Mutational analysis of a minibinder against a DUF86 domain-containing protein

The target is a DUF86 domain-containing protein from Thermoplasmata.

Target sequence: MVPGVLKTLQLTVHEREWMEGIVLSAAYLEAYALGKLKDFFMVAGRKPFDEELEKLNFNQITVMMLALNLIDERTCREMQKVKKTRNRLIRHRVLIPKLHQRKCLHLIEDTIHILERWGAA

Starting binder sequence: MKKEEEKIEKAIKIAYERIEEALEKGDIPFAKLLLKGLLSYPNKNAQEKIKKYIEENKEELEEILK

A model of the two together, with the target as the first chain:
């Protein structure tokens, strides 16, 4: 029994668990974007490329999504900000508490809106 | 309606640039996926433009067209 991704992210915002929320946001964006790419090829009647698509990194997934008109430039920039913030948090553990937390919480909220538009539960 | 065509044309242009970039870096699997994505566009106008792009760049794209 696992809570849905939207509820999970909403809880990180409510509990102000901004580091966990950013890590989960990046993971959820990557998984759902990959799913949308797989759906795009399936609807087009193309041979399944699931194994090839699963090899793409986050940046390549966002490039493909943008190139195939599955996201707009604004959404692409938001996804890239989440990924870059996740990488900074993992690599440096830089703590500027008030400023960093507020920006991260906004990024998590942006991710919730993106996932809602993509039909996540 | 014209907004949707402009979005598609913009996306196709991005795809062209990224295919060239991928080929330049030697990332053939990614270049192939981008090209296959372009060929999967449902829009009739987009398909005609993509066909022209492929024809105009046939030698450069030959490796990934198979």
């Amino acid at each position: 029994m696992v809570p849905g991704v939207l509820k999970t992210l909403q809880l990180t915002v409510h509990e102000r668990e901004w580091m966990e929320g950013i890590v989960l946001s990046a993971a959820y964006l990557e998984a759902y974007a990959l799913g949308k790419l797989k759906d795009f090829f399936m609807v087009a009647g193309r041979k399944p490329f699931d194994e090839e698509l699963e090899k793409l990194n986050f940046n390549q997934i966002t490039v493909m999504m943008l190139a195939l008109n599955l996201i707009d430039e604004r959404t692409c920039r938001e996804m890239q900000k989440v990924k870059k913030t996740r990488n900074r948090l993992i690599r440096h553990r830089v703590l500027i508490p008030k400023l960093h937390q507020r920006k991260c919480l906004h990024l998590i909220e942006d991710t919730i809106h993106i996932l809602e538009r993509w039909g996540a539960a | 309606m014209k907004k949707e065509e402009e979005k598609i044309e913009k996306a196709i242009k991005i795809a062209y640039e990224r295919i060239e970039e991928a080929l330049e870096k030697g990332d053939i699997p990614f270049a192939k996926l981008l090209l296959k994505g372009l060929l999967s566009y449902p829009n009739k106008n987009a398909q005609e433009k993509i066909k022209k792009y492929i024809e105009e760049n046939k030698e450069e794209l030959e490796e990934i067209l198979k």

All structures and effects on binding reported here come from computation rather than experiment.

Variant 1. Introducing A11G and S40G into the starting binder improves its predicted grip on the target. In helix 1, A11 rests against target A67 and N69, whereas G11 only grazes L66 and A67. In helix 2, G40 gives up the serine's hydrogen bond to target R46 and most of its contact with target F40. The backbone of binder K7 gains a hydrogen bond to target N69, so removing bulk may let helix 1 settle more favorably. Both mutations enter the parent sequence, the best design so far.

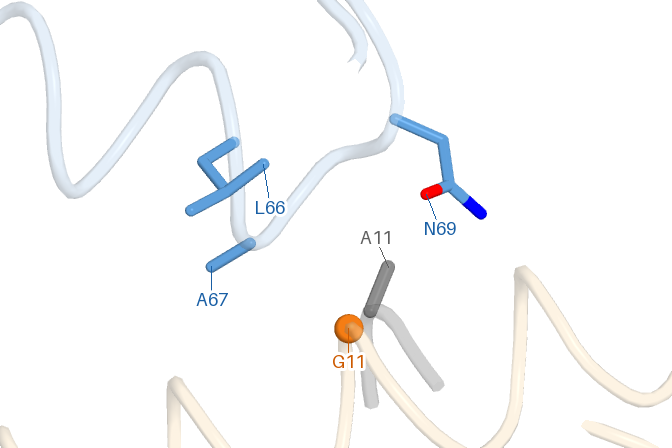
A11G near target L66, A67 and N69, with the old side chain in gray, the new one in orange and target residues in blue. Here and below, any dashes link polar atoms that lie close in one sampled model; the description keeps to bonds found in a majority of the models.

Variant 2. According to the model, combining A15G, G40A and Y41H likely enhances binding. Binder A40 restores nonpolar contact with target F40. In the following loop, Y41 touches target L68 and hydrogen-bonds to the A67 backbone, while the smaller H41 bonds to N69 instead. Position 15 stays marginal to target A67. The added methyl group and the new polar partner are both plausible contributors, and all three mutations are kept.

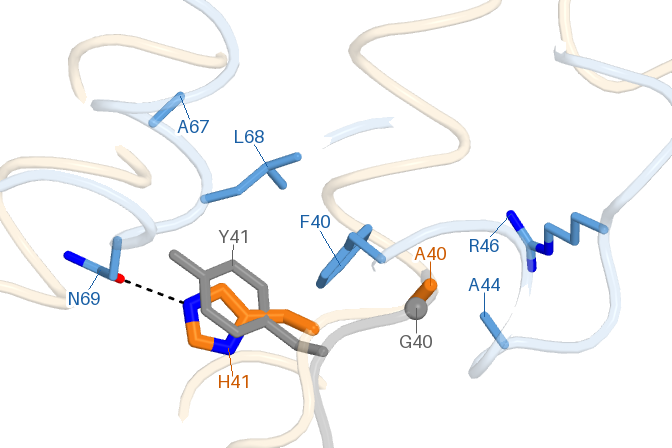
Y41H and G40A beside target F40, A44, R46 and A67 to N69.

Variant 3. Where K7A and E48K are made, modelled affinity climbs. Binder A7 keeps the hydrogen bond to target N69, which uses the backbone and needs no lysine. Position 48, in helix 3, has no lasting contact with the target as either residue. The contacts do not explain the gain. Both mutations join the parent sequence.

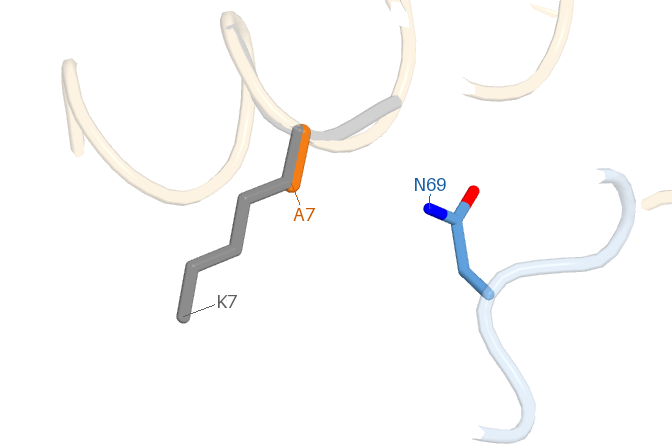
K7A next to target N69.

Variant 4. Predicted affinity for the variant with I12A and F30W goes down sharply. Binder F30, in helix 2, lies against target L56, Q60 and M64. The larger W30 also reaches V63, and binder L33 picks up M64. However, the hydrogen bond from binder D27 to target Q60 disappears, as do the contacts of binder L38 with target L68 and binder A40 with target A44. Position 12 only skims target A67 in either form. The parent sequence is retained.

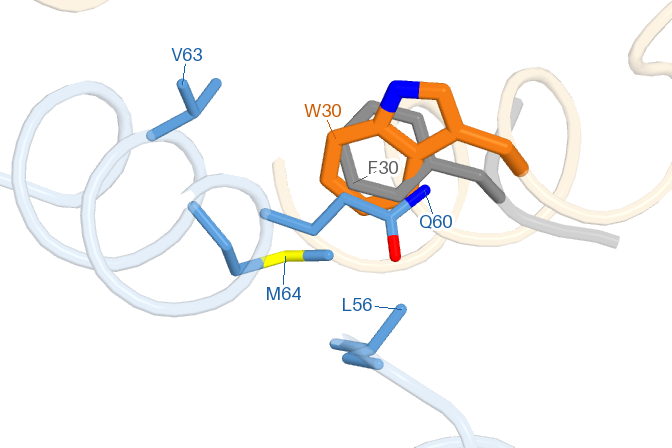
F30W among target L56, Q60, V63 and M64.

Variant 5. Checked in silico, F30W with L39R looks like a major downgrade. Neither leucine nor arginine at binder position 39 engages the target consistently. W30 again reaches target V63, and binder A40 gains target F41, but the losses of variant 4 recur. The bulkier indole ring may shift how helix 2 sits. Neither mutation is kept.

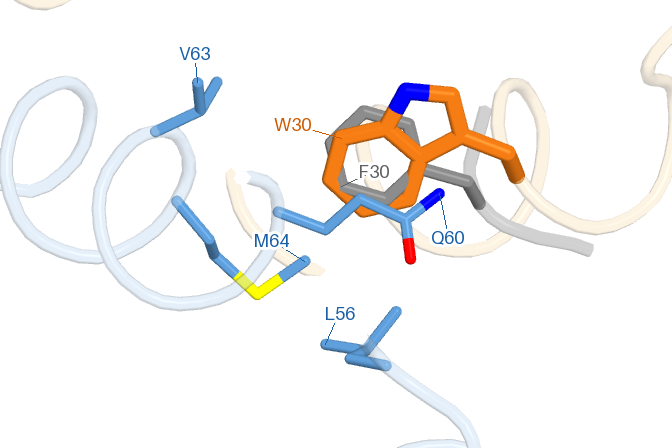
F30W with target L56, Q60, V63 and M64.

Variant 6. Adding A7M, L33F and P42A to the parent sequence greatly loosens its predicted grip. The model cannot place this binder reliably, so new contacts cannot be read. In the parent, L33 fits among target F49, E52, L53 and L56, where a rigid aromatic ring may be too large. Removing the loop proline, which brushes target F40, or enlarging A7 beside target N69 could also contribute. All three mutations are dropped.

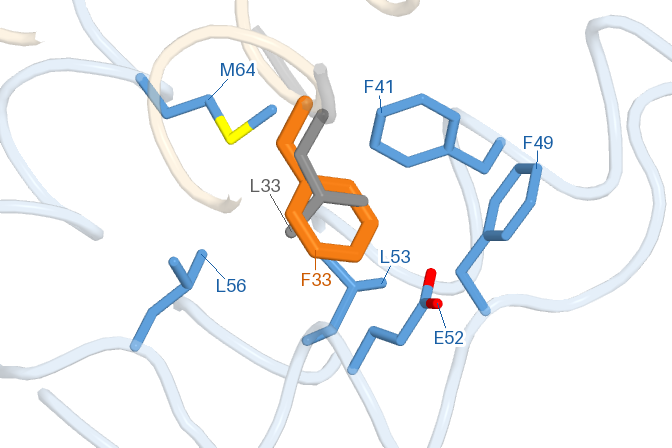
L33F amid target F41, F49, E52, L53, L56 and M64.

Variant 7. The model indicates that G11F with R18M likely diminishes binding severely. No dependable arrangement of the complex emerges. Binder G11 sits beside target L66, A67 and N69, where a phenyl ring probably lacks room, consistent with the gain that accompanied A11G. R18M also alters the side chain lying against target V63, so the cause is not isolated. The parent sequence stands.

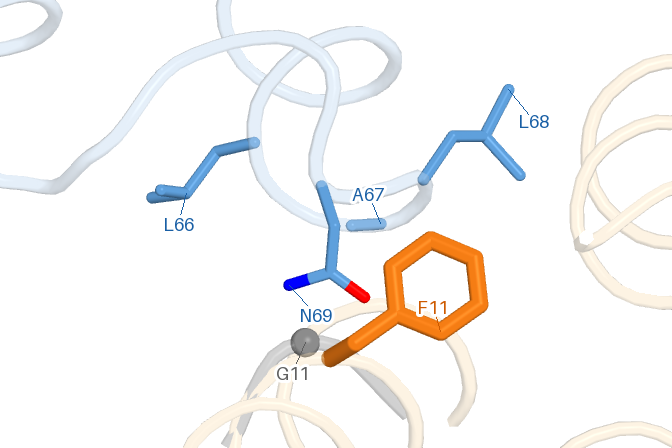
G11F overlaid on the parent's pose, near target L66 to N69.

Variant 8. With K36E, L39R and I50T, computed affinity is roughly preserved. Binder K36 leans on target F49, presumably through its long aliphatic stem, while the shorter E36 only brushes F41 and F49. Binder positions 39 and 50 remain without persistent target contacts. The tolerance of L39R here points toward F30W as the liability in variant 5. The mutations are not adopted.

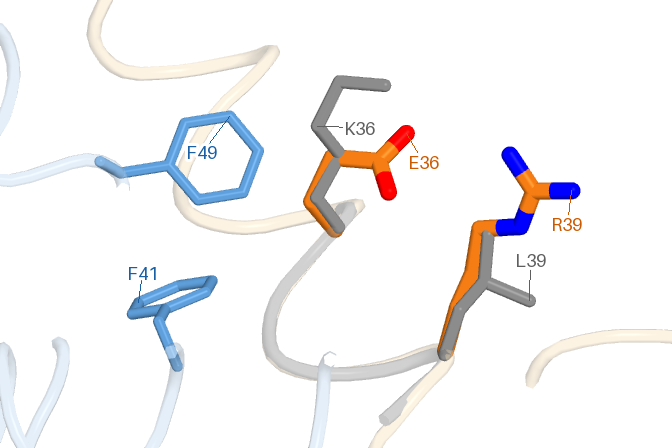
K36E and L39R, shown with target F41 and F49.

Variant 9. Predicted affinity for the F30W and K51Q variant falls steeply. Binder position 51, in helix 3, does not engage the target before or after. The gains and losses match variant 4, including the broken bond between binder D27 and target Q60. This strengthens the inference that tryptophan buys contact with target V63 at a cost elsewhere. The parent sequence is unchanged.

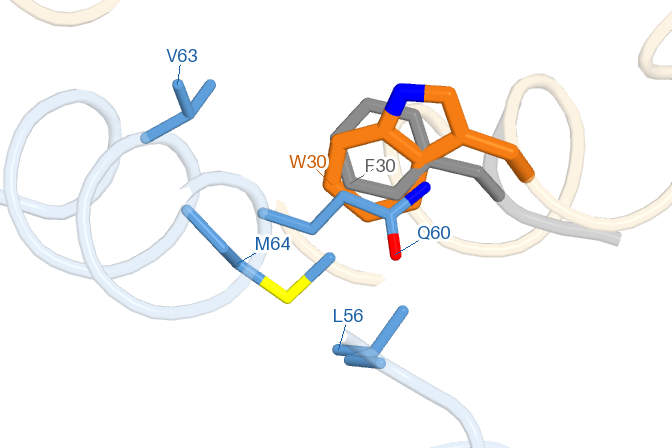
F30W against target L56, Q60, V63 and M64.

Variant 10. In silico, the combination of F30W, Q47R and E55D looks like a downgrade. Binder positions 47 and 55 form no stable contacts with the target. W30 brings the same rearrangement as in variant 9, but binder H41 adds a hydrogen bond to the backbone of target A67. That bond may help explain the milder decline. None of the mutations is carried forward.

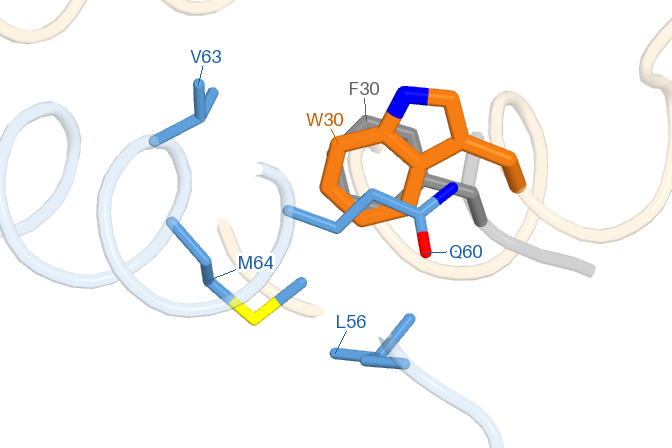
F30W and nearby target L56, Q60, V63 and M64.

Variant 11. Grafting F30W, K51Q and E60A onto the parent sequence markedly weakens its predicted hold. Binder positions 51 and 60 have no regular target partners. W30 reaches target V63 and binder A40 gains target F41, while binder L33 loses target F49 and L53. The bond from binder D27 to target Q60 is again missing, the one loss common to every W30 variant so far. The variant is set aside.

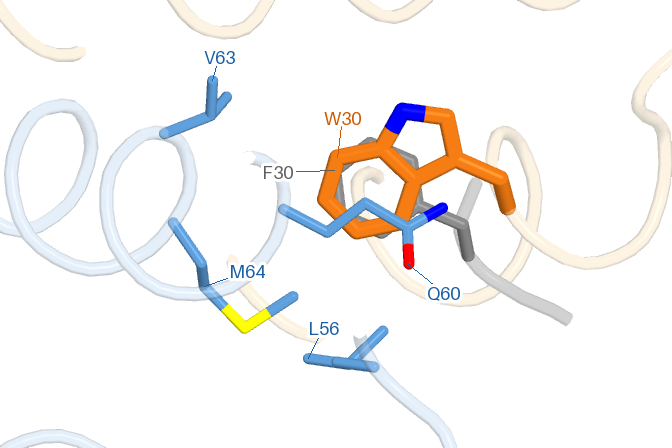
F30W alongside target L56, Q60, V63 and M64.

Variant 12. By the model's estimate, R18A, F30W and K36E together likely have little effect on binding. The losses of variant 4 recur, and binder A18 largely lets go of target V63. Binder E36, however, keeps contact with target F49 and forms a salt bridge with R46, absent in variant 8. This charge pair may offset the tryptophan's cost, or trimming R18 may make room for W30 near V63. The parent sequence is retained.

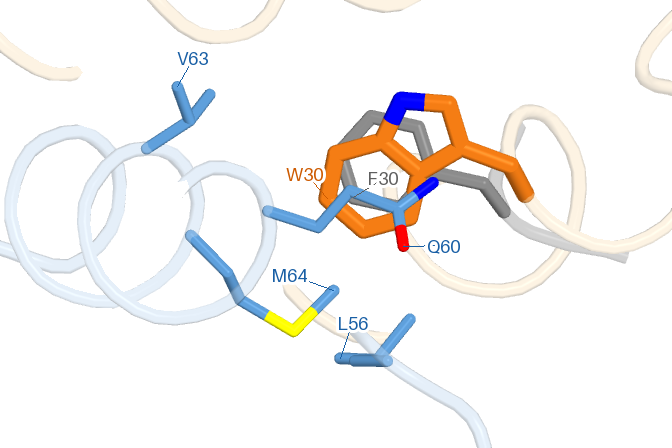
F30W facing target L56, Q60, V63 and M64.

Variant 13. Where A7G, K10N and L38I are made, predicted affinity drops substantially. Binder N10 gains a hydrogen bond to target E73, and binder I8, F30 and L33 add contacts with N69, V63 and M64, respectively. However, both G7 and H41 lose the binder's hydrogen bonds to target N69, and the β-branched I38 scarcely reaches target L68. The losses around N69 and L68 apparently outweigh the additions. The mutations are discarded.

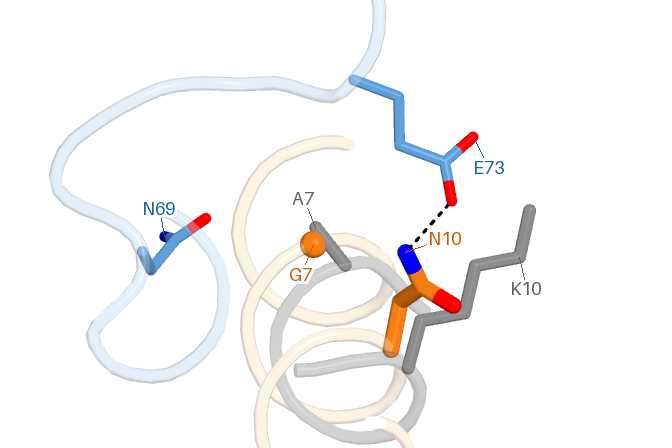
K10N and A7G near target N69 and E73.

Variant 14. Computed affinity for the L34E and H41F variant goes down sharply, and the binder's placement becomes uncertain. L34E puts a charge where leucine meets the nonpolar M64 of the target. Phenylalanine at binder position 41 cannot form the side-chain hydrogen bonds available to histidine or tyrosine. Either change could be responsible, and neither is kept.

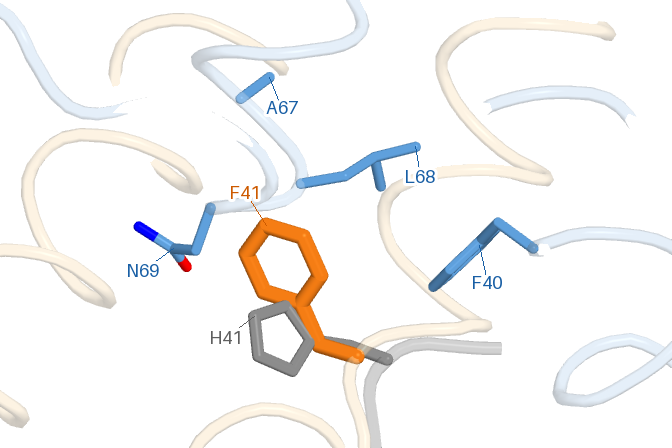
H41F superimposed on the parent's pose, with target F40, A67, L68 and N69.

Variant 15. Evaluated in silico, R18L with L33M looks like a step down. Binder L18 maintains the contact with target V63. M33 still meets target E52, L53 and L56 but loses F49, while binder L38 and A40 lose target L68 and A44. Flexible, unbranched methionine may fill this site less well than leucine, although R18L could share the blame. The parent sequence stays.

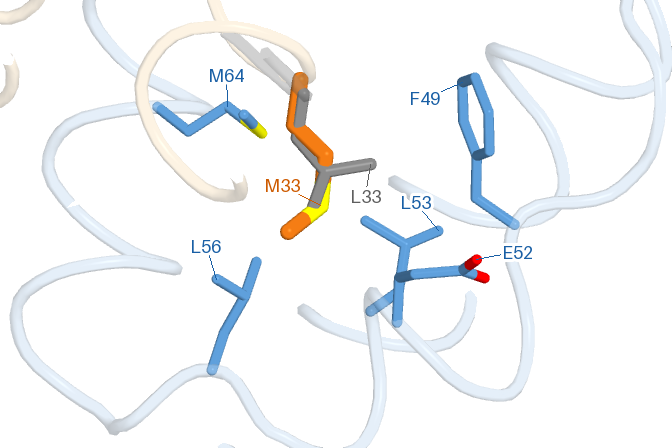
L33M among target F49, E52, L53, L56 and M64.

Variant 16. Adding I12F, L33E and A40E greatly loosens the predicted grip, and the model finds no convincing docked position. L33E brings a carboxylate to a largely nonpolar patch that also contains acidic target E52. A40E places another where the binder's methyl group meets target F40 and A44, and I12F adds bulk near target A67. Burying charge is a likely cause, but the effects cannot be separated. The variant is rejected.

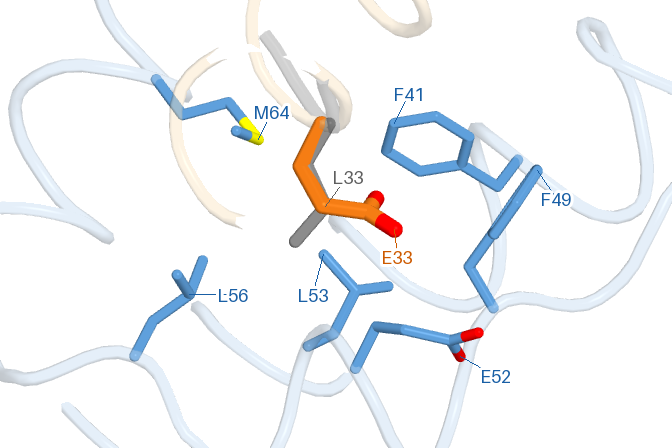
L33E laid over the parent's pose, amid target F41, F49, E52, L53, L56 and M64.

The best design overall is variant 3, which carries K7A, A11G, A15G, S40A, Y41H and E48K. It is predicted to bind far better than the starting binder, with a confidently modelled interface.

Final binder sequence: MKKEEEAIEKGIKIGYERIEEALEKGDIPFAKLLLKGLLAHPNKNAQKKIKKYIEENKEELEEILK

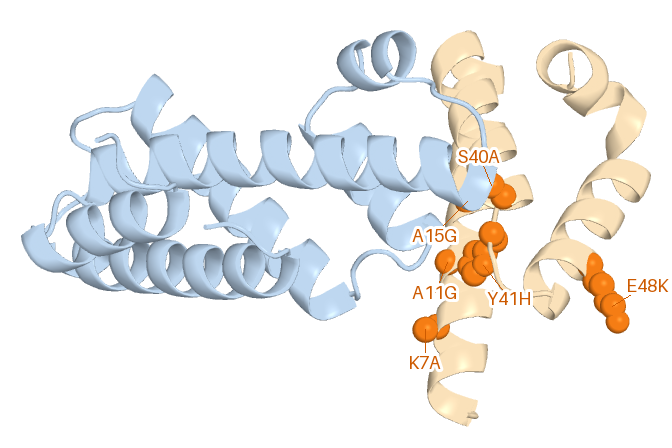
The final complex, with the target in pale blue, the binder in pale orange and side chains that differ from the start as orange spheres.

The predictions favor a closely fitted, nonpolar face on binder helix 2. It places F30 against target L56, Q60 and M64, and L33 against F49, E52, L53 and L56. Binder L34 covers target M64, L38 covers L68, and the small A40 meets F40 and A44, while K36 rests on F49. On helix 1, binder I14 and R18 supply long side chains for target L66 and V63, and glycine suits position 11. Hydrogen bonds flank this core, from binder D27 to target Q60 and from the A7 backbone and polar H41 to target N69.

The predictions disfavor tryptophan at binder position 30, which at best breaks even despite its wider reach. They also argue against bulk at 11, acidic residues at 33, 34 or 40, replacing L33 with phenylalanine or methionine, and giving up the hydrogen bonds to target N69. Because every variant combines mutations, these preferences are inferred rather than established for single residues.